# A nanobody against a dinitrogenase cofactor biosynthesis protein

A tyrosine projects from a helix of the target, a *Treponema* dinitrogenase iron-molybdenum cofactor biosynthesis protein, offering a binder both an aromatic face and a hydroxyl. The binder here is a nanobody, numbered sequentially along its chain. Every structure and binding verdict below comes from computation, not experiment.

Target: MAYKIAIGTSDKKSVNLHFGEIESVSVYEVNESDGSYSFLEERKITRDPEKEECESGCSCGSNFAVKVGEVVSDCTYFLVAKIGPKPHRLLQENKVNCLEAPFEIEEAVSKLNGYYISHKKRESHVF

Starting nanobody: QVQLVESGGGLVQVGGSLRLSCVVSGSVSFSGYIGWYRQAPGKRREMVADIGFFGITKYAGSVKGRFTISRDNAKKTSYLQMNNVKPEDTGVYYCRLEYRDDYWGQGTQVTVSS

Predicted structure:
């Protein structure tokens, strides 16, 4: 069996993009049995460049977080280098499991797959 | 169904150490942020420490350098090591797991005496 992950990456080697920097996500498929992974596609994120929303500060990036959540809705995990509490909460409310993993993709996938295999029965009952 | 159980609270002398544990059970992912909050009588509950799945930590300024948060993802457990405790550290300490919803434990009392 396999599952998908979305990654904020500019070089396809490290998880190096902060959530607010993302203009696209790289989607990978992870093989459960051996943790090998392959690039599937790059998905663009359409921004709504409303400067007034960001200047107000109350929900800066709220529409962006919802749009990202829709784009990665079929992914089990979404990896970024850093994400603030407000967009993280919005992603969680939209059932997106976003993790801060500011290091090599290979290392992140290896650790994540080890956890996923060990706990997938328990996590299958999660929203 | 989802249960967070804190343990390790109690009486500790000023300058002493105490280790709190939080075990998460039930049908919930332990991939979210897990953290420790505290509440002194008459005060609002405040964040003490927080840790992400891959180990990225945040601390309240008042405990930085004295407290260390950790997690064991395989055991679905978080620890809070409290060193050099002060009277201000007295309160009820709550474990929080943030995964889609907020899940809270019942709390464990920490009392710092001189």
């Amino acid at each position: 069996m396999a599952y998908k992950i979305a990654i904020g990456t500019s070089d396809k080697k490290s998880v190096n993009l902060h959530f607010g920097e993302i203009e696209s996500v790289s989607v990978y498929e992870v093989n459960e049995s051996d943790g090998s992974y392959s690039f599937l596609e790059e998905r663009k994120i359409t921004r709504d460049p409303e400067k007034e929303e960001c200047e107000s500060g109350c929900s800066c990036g709220s529409n962006f977080a919802v749009k990202v959540g829709e784009v990665v809705s079929d992914c089990t995990y979404f990896l970024v280098a850093k994400i603030g509490p407000k967009p993280h909460r919005l992603l969680q409310e939209n059932k997106v499991n976003c993790l801060e993993a500011p290091f090599e993709i290979e290392e992140a996938v290896s650790k994540l797959n080890g956890y996923y295999i060990s706990h997938k029965k328990r996590e299958s009952h999660v929203f | 169904q989802v249960q967070l159980v804190e343990s390790g609270g109690g009486l500790v002398q000023v300058g002493g150490s105490l280790r709190l544990s939080c075990v998460v059970s039930g049908s919930v992912s332990f991939s979210g942020y897990i953290g420790w909050y505290r509440q002194a009588p008459g005060k609002r509950r405040e964040m003490v420490a927080d840790i992400g799945f891959f180990g990225i930590t945040k601390y309240a300024g008042s405990v930085k350098g004295r407290f260390t948060i950790s997690r064991d993802n395989a055991k679905k457990t978080s620890y809070l090591q409290m060193n050099n405790v002060k009277p201000e550290d007295t309160g009820v300490y709550y474990c929080r797991l943030e995964y889609r919803d907020d899940y809270w434990g019942q709390g464990t009392q920490v009392t710092v005496s001189s």

That tyrosine is the target's Tyr115, which hydrogen-bonds to the backbone of the binder's Phe30 in CDR1. Beside it lies a hydrophobic patch covered by CDR2, while CDR3 reaches the target's Gln92, Lys95 and Asn97. Each step makes substitutions in the incumbent, the best nanobody so far.

## The hydrophobic patch and its rim

Step 1 puts arginine in place of Tyr33, tyrosine in place of Phe54 and arginine in place of Glu98. Predicted binding is far weaker, and no reliable pose emerges. Phe54 normally nestles among the target's Leu99, Ala101, Phe103, Ala108, Lys111 and Leu112, where a hydroxyl may be costly to bury. The arginines also remove Tyr33's hydrogen bond to target Glu100 and add positive charge near target Arg89, so the cause is uncertain.

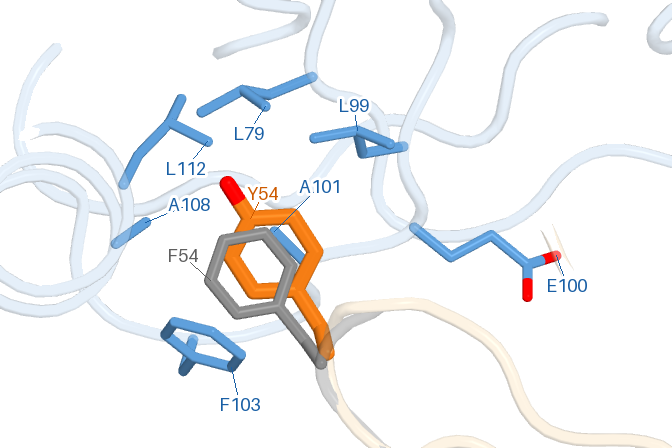
Tyrosine (orange) in place of Phe54 (gray), laid onto the earlier pose, with target residues including Leu99, Phe103 and Leu112 in blue. Only one of the repeated predictions is pictured each time, with dashes for its possible hydrogen bonds; a bond that most other predictions lack is treated as absent in the text.

Step 2 tries glycine in place of Ser29, serine in place of Phe30 and methionine in place of Asp101. The modelled interface deteriorates. Position 30 loses its backbone hydrogen bond to target Tyr115, perhaps because smaller residues loosen CDR1. Met101 only grazes target Arg89.

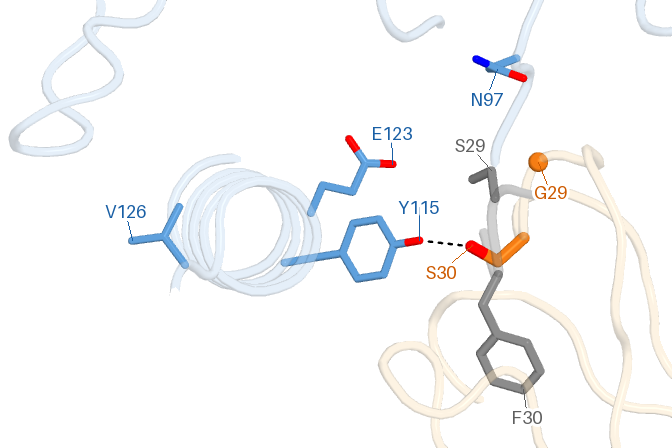
Glycine in place of Ser29 and serine in place of Phe30, with target Asn97, Tyr115, Glu123 and Val126.

With leucine in place of Phe53, leucine in place of Arg100 and glycine in place of Asp101, step 3 is far less likely to bind, by the model. Its pose is uncertain. Phe53's ring had covered the target's Leu99, Leu112 and Tyr115, and Arg100 had hydrogen-bonded to the backbone of target Val126 and Phe127. Leucine offers neither a broad ring nor a polar tip.

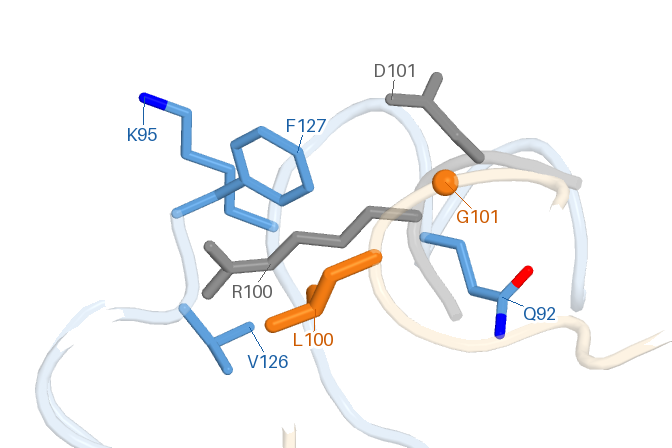
Leucine in place of Arg100 and glycine in place of Asp101, laid onto the earlier pose beside target Gln92, Lys95, Val126 and Phe127.

## Around the target's Asn97 and Tyr115

Step 4 has leucine in place of Tyr33 and arginine in place of Tyr99, and the modelled interaction gets weaker. The binder gives up rings that lay against the target's His88 and Glu100, and Asn97 and Val126, respectively. Without a trustworthy pose, neither loss can be singled out.

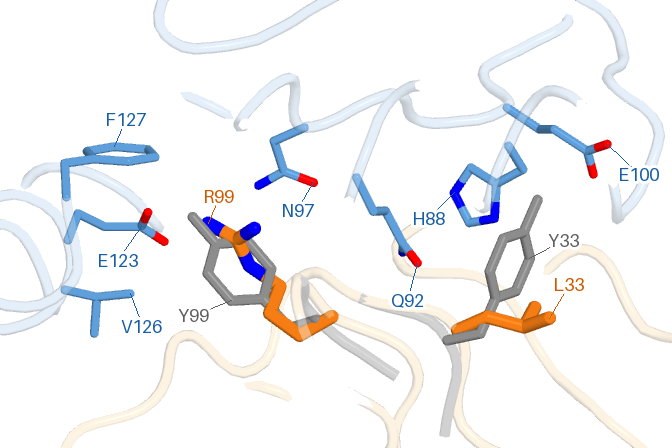
Leucine in place of Tyr33 and arginine in place of Tyr99, with target His88, Asn97, Glu100 and Val126.

Step 5 puts threonine in place of Ser31 and glutamine in place of Tyr99. The modelled interface improves, making this the incumbent. Threonine keeps serine's hydrogen bond to target Asn97 and adds packing against target Tyr115, plausibly through its extra methyl group. Gln99, in CDR3, merely brushes the target, so threonine is the likelier contributor, though it is not tested alone.

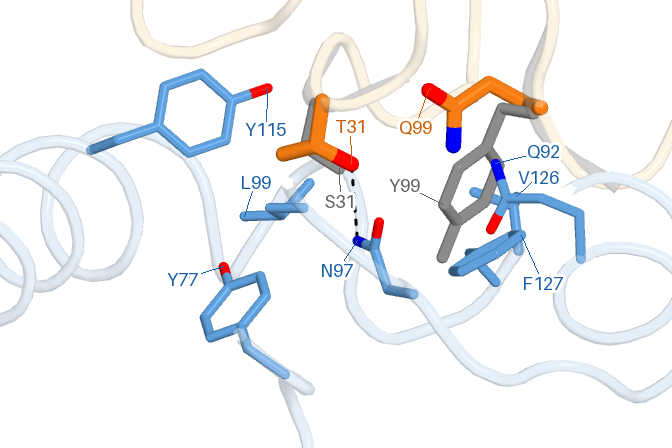
Threonine in place of Ser31 and glutamine in place of Tyr99, with target Gln92, Asn97, Tyr115 and Phe127.

In step 6, asparagine in place of Tyr33, valine in place of Phe53 and tyrosine in place of Asp101 are together computed to be very unfavorable. No dependable pose results. Valine is probably too short to span the hydrophobic surface under Phe53, although the other substitutions may contribute.

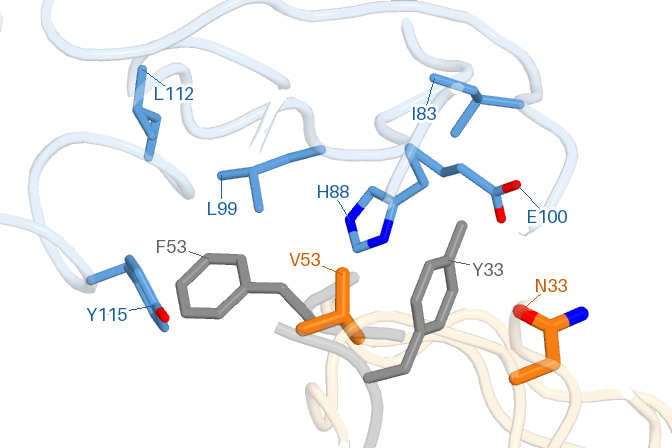
Valine in place of Phe53 and asparagine in place of Tyr33, with target His88, Glu100, Leu112 and Tyr115.

Step 7 uses valine in place of Phe30 and serine in place of Asp101; predicted binding is weaker. The backbone hydrogen bond to target Tyr115 survives, and binder Ser29 and Glu98 even gain packing. The contacts do not explain the decline.

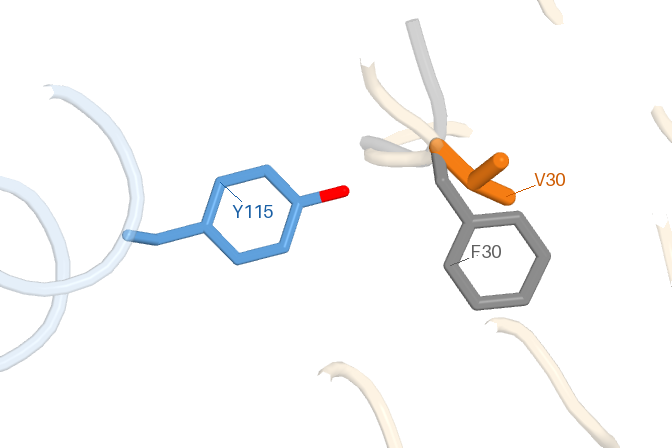
Valine in place of Phe30, beside target Tyr115.

## The polar edges

Step 8 introduces glutamate in place of Ser27, arginine in place of Asp101 and serine in place of Asp102. The modelled interaction gets stronger, and all three substitutions carry forward. Glu27, in CDR1, lies near target Arg122, a suitable charge pairing, but hardly touches it. Gln99 gains packing on target Phe127. Yet CDR3 loses Asp102's salt bridge to target Arg89 and Glu98's hydrogen bond to target His88, so the gain has no clear structural explanation.

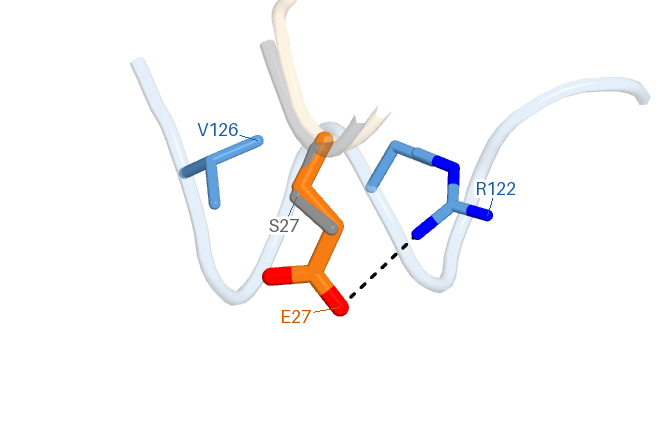
Glutamate in place of Ser27, with target Arg122 and Val126.

With methionine in place of Phe30, asparagine in place of Tyr33 and tyrosine in place of Gln99, step 9 is more likely to bind, by the model. It becomes the incumbent. Met30 preserves both the backbone bond and the packing at target Tyr115, and the restored Tyr99 rests on target Asn97. Binder Lys76 and Arg100 no longer crowd the target's Arg122 and Lys95 with like charge, which may help. Asn33 forfeits the hydrogen bond to target Glu100, evidently a dispensable one.

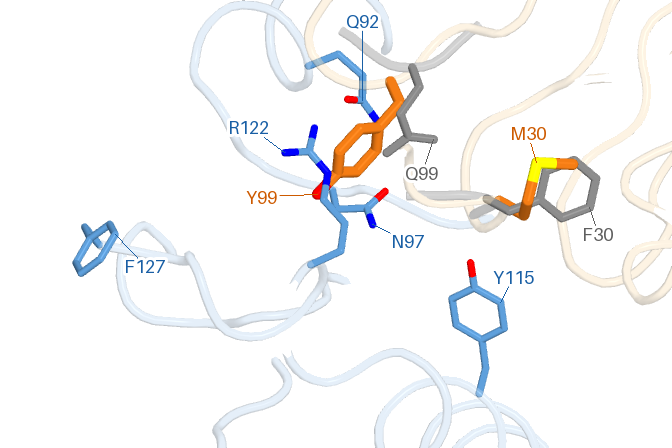
Tyrosine in place of Gln99 and methionine in place of Phe30, with target Asn97, Tyr115 and Phe127.

Step 10 puts tyrosine in place of Asn33, asparagine in place of Gly52 and lysine in place of Arg100. The modelled interface deteriorates sharply. Tyr33 and Asn52 both hydrogen-bond to target Glu100, while Lys100 keeps the backbone bond to target Gln92 but loses packing on target Lys95. Replacing glycine might strain CDR2; whatever the cause, extra hydrogen bonds do not compensate.

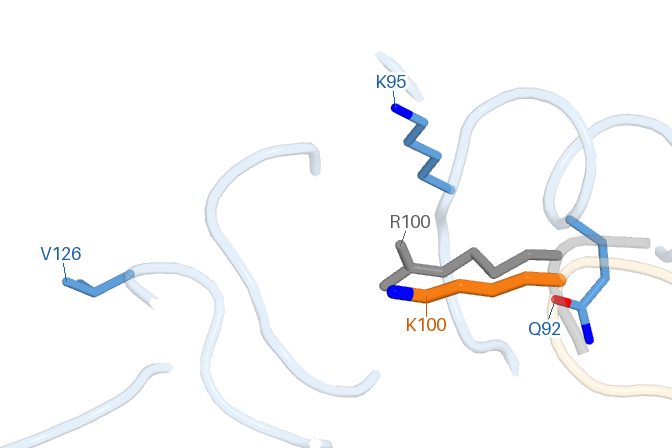
Lysine in place of Arg100, with target Gln92, Lys95 and Val126.

Tryptophan in place of Tyr99 and histidine in place of Arg100 leave predicted binding essentially unchanged in step 11, and the incumbent stays. Trp99 makes only light contact with target Asn97. His100 retains arginine's contacts and reaches target Phe127, while binder Glu27 forms a salt bridge with target Arg122. Small gains and losses may cancel.

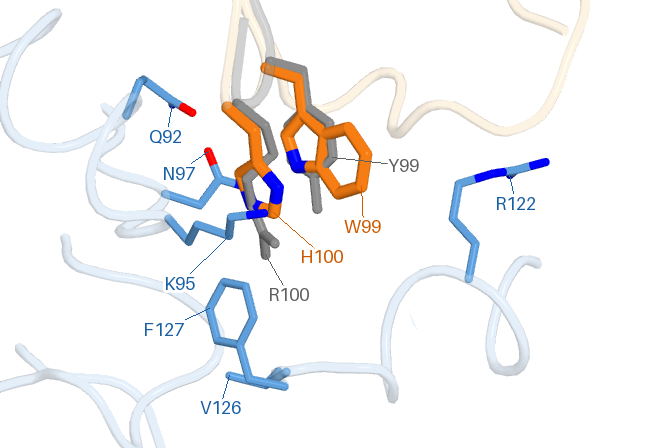
Histidine in place of Arg100 and tryptophan in place of Tyr99, with target Gln92, Lys95, Asn97 and Phe127.

## CDR1 and CDR2 along the helix

Step 12 combines arginine in place of Thr31, leucine in place of Phe54 and histidine in place of Arg100. Predicted binding is much weaker, with no settled pose. Since His100 was tolerated in step 11, suspicion falls on the others: arginine may overfill threonine's niche, and leucine may underfill the hydrophobic pocket.

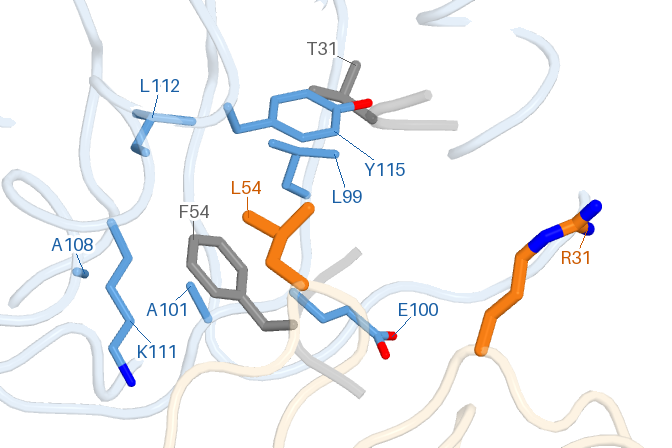
Leucine in place of Phe54 and arginine in place of Thr31, with target Leu99, Ala108, Leu112 and Tyr115.

In step 13, glutamine in place of Phe53 and glutamine in place of Glu98 make the modelled interaction far weaker. The pose is again unresolved. Glu98 had only skimmed the target, so the likelier cost is a polar amide where Phe53 met target Leu112 and Tyr115.

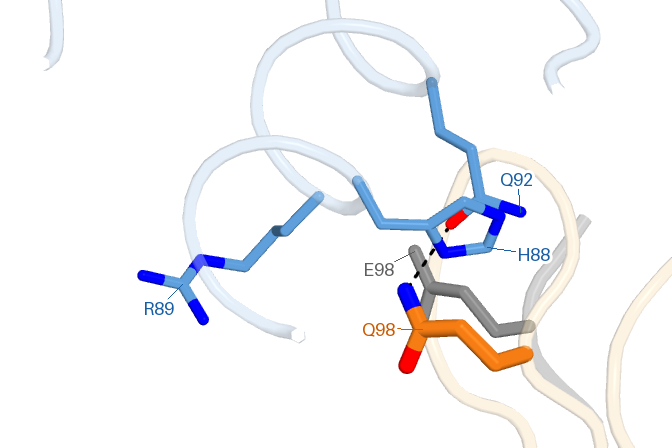
Glutamine in place of Glu98, with target His88, Arg89 and Gln92.

Step 14, with histidine in place of Ser29, tryptophan in place of Met30 and glutamine in place of Tyr99, is computed to be strongly unfavorable. Trp30 maintains the contacts with target Tyr115, and Gln99 trades packing on target Asn97 for a hydrogen bond. His29 loses serine's hydrogen bond to target Glu123, which may account for part of the decline.

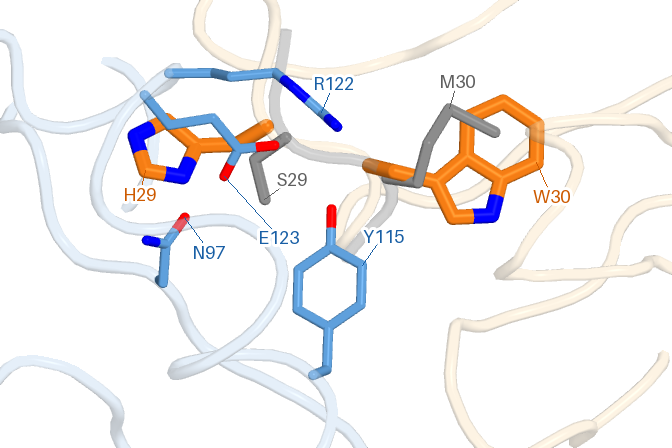
Histidine in place of Ser29 and tryptophan in place of Met30, with target Asn97, Tyr115 and Glu123.

Step 15 puts tyrosine in place of Glu27, tryptophan in place of Thr31 and asparagine in place of Ile56. The modelled interface deteriorates greatly, leaving no credible pose. Tryptophan probably cannot fit where threonine bridged target Asn97 and Tyr115, and asparagine removes the nonpolar side chain that lay on target Glu100 and Pro102.

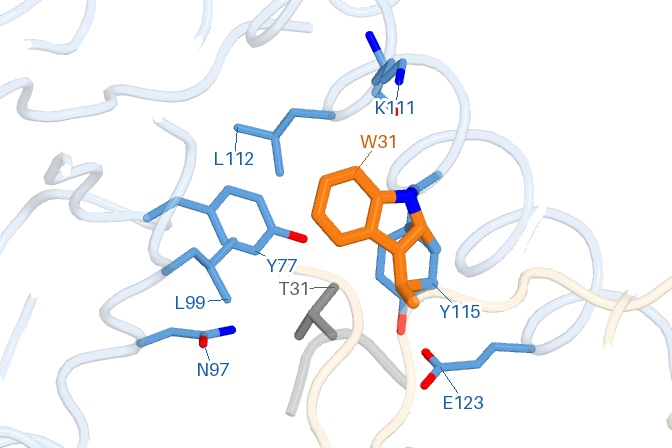
Tryptophan in place of Thr31, with target Asn97, Leu99, Leu112 and Tyr115.

With tryptophan in place of Glu27, leucine in place of Met30 and glutamine in place of Tyr99, step 16 is less likely to bind, by the model. Trp27 gains packing on target Lys121 and Arg122, and Leu30 holds onto target Tyr115. However, position 99 loosens from target Asn97, and binder Lys76 again approaches target Arg122, perhaps because Glu27 no longer offsets their charges.

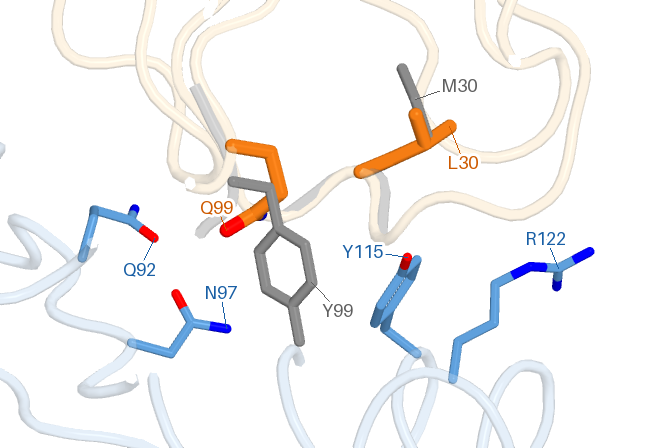
Leucine in place of Met30 and glutamine in place of Tyr99, with target Gln92, Asn97, Tyr115 and Arg122.

## What the target wants

The best design comes from step 9. It differs from the start by Glu27, Met30, Thr31, Asn33, Arg101 and Ser102, has a confidently modelled interface, and is predicted to bind far more strongly.

Best nanobody: QVQLVESGGGLVQVGGSLRLSCVVSGEVSMTGNIGWYRQAPGKRREMVADIGFFGITKYAGSVKGRFTISRDNAKKTSYLQMNNVKPEDTGVYYCRLEYRRSYWGQGTQVTVSS

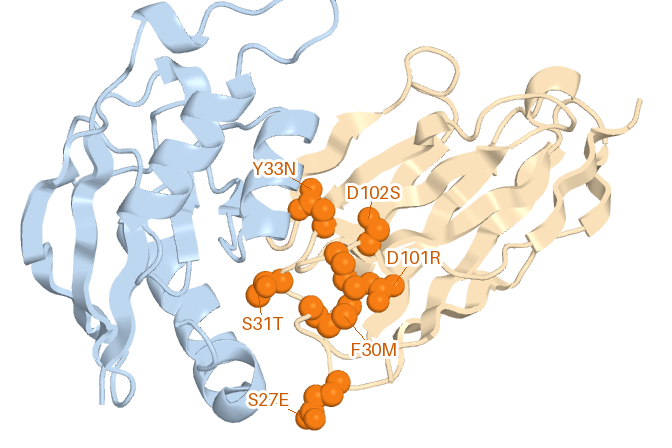
The final complex, with the target pale blue, the binder pale orange and side chains that differ from the start as orange spheres.

The predictions favor phenylalanine at binder positions 53 and 54, covering the target's hydrophobic patch, with Ile56 alongside. Every variant replacing either ring fares much worse, although each carries other substitutions too.

In CDR1, they favor small hydroxyl-bearing residues: Ser29 toward target Glu123, and Thr31 between target Asn97 and Tyr115. Position 30 supplies a backbone bond to that tyrosine, with methionine in the best design. Long or bulky side chains at 31 appear best avoided.

The edges seem more forgiving. Binder Lys58 pairs with target Glu100, Tyr99 rests on target Asn97, and arginine or histidine at 100 packs against target Lys95. Added polar contacts or peripheral bulk do not reliably improve predicted binding, so the models favor protecting the central fit first.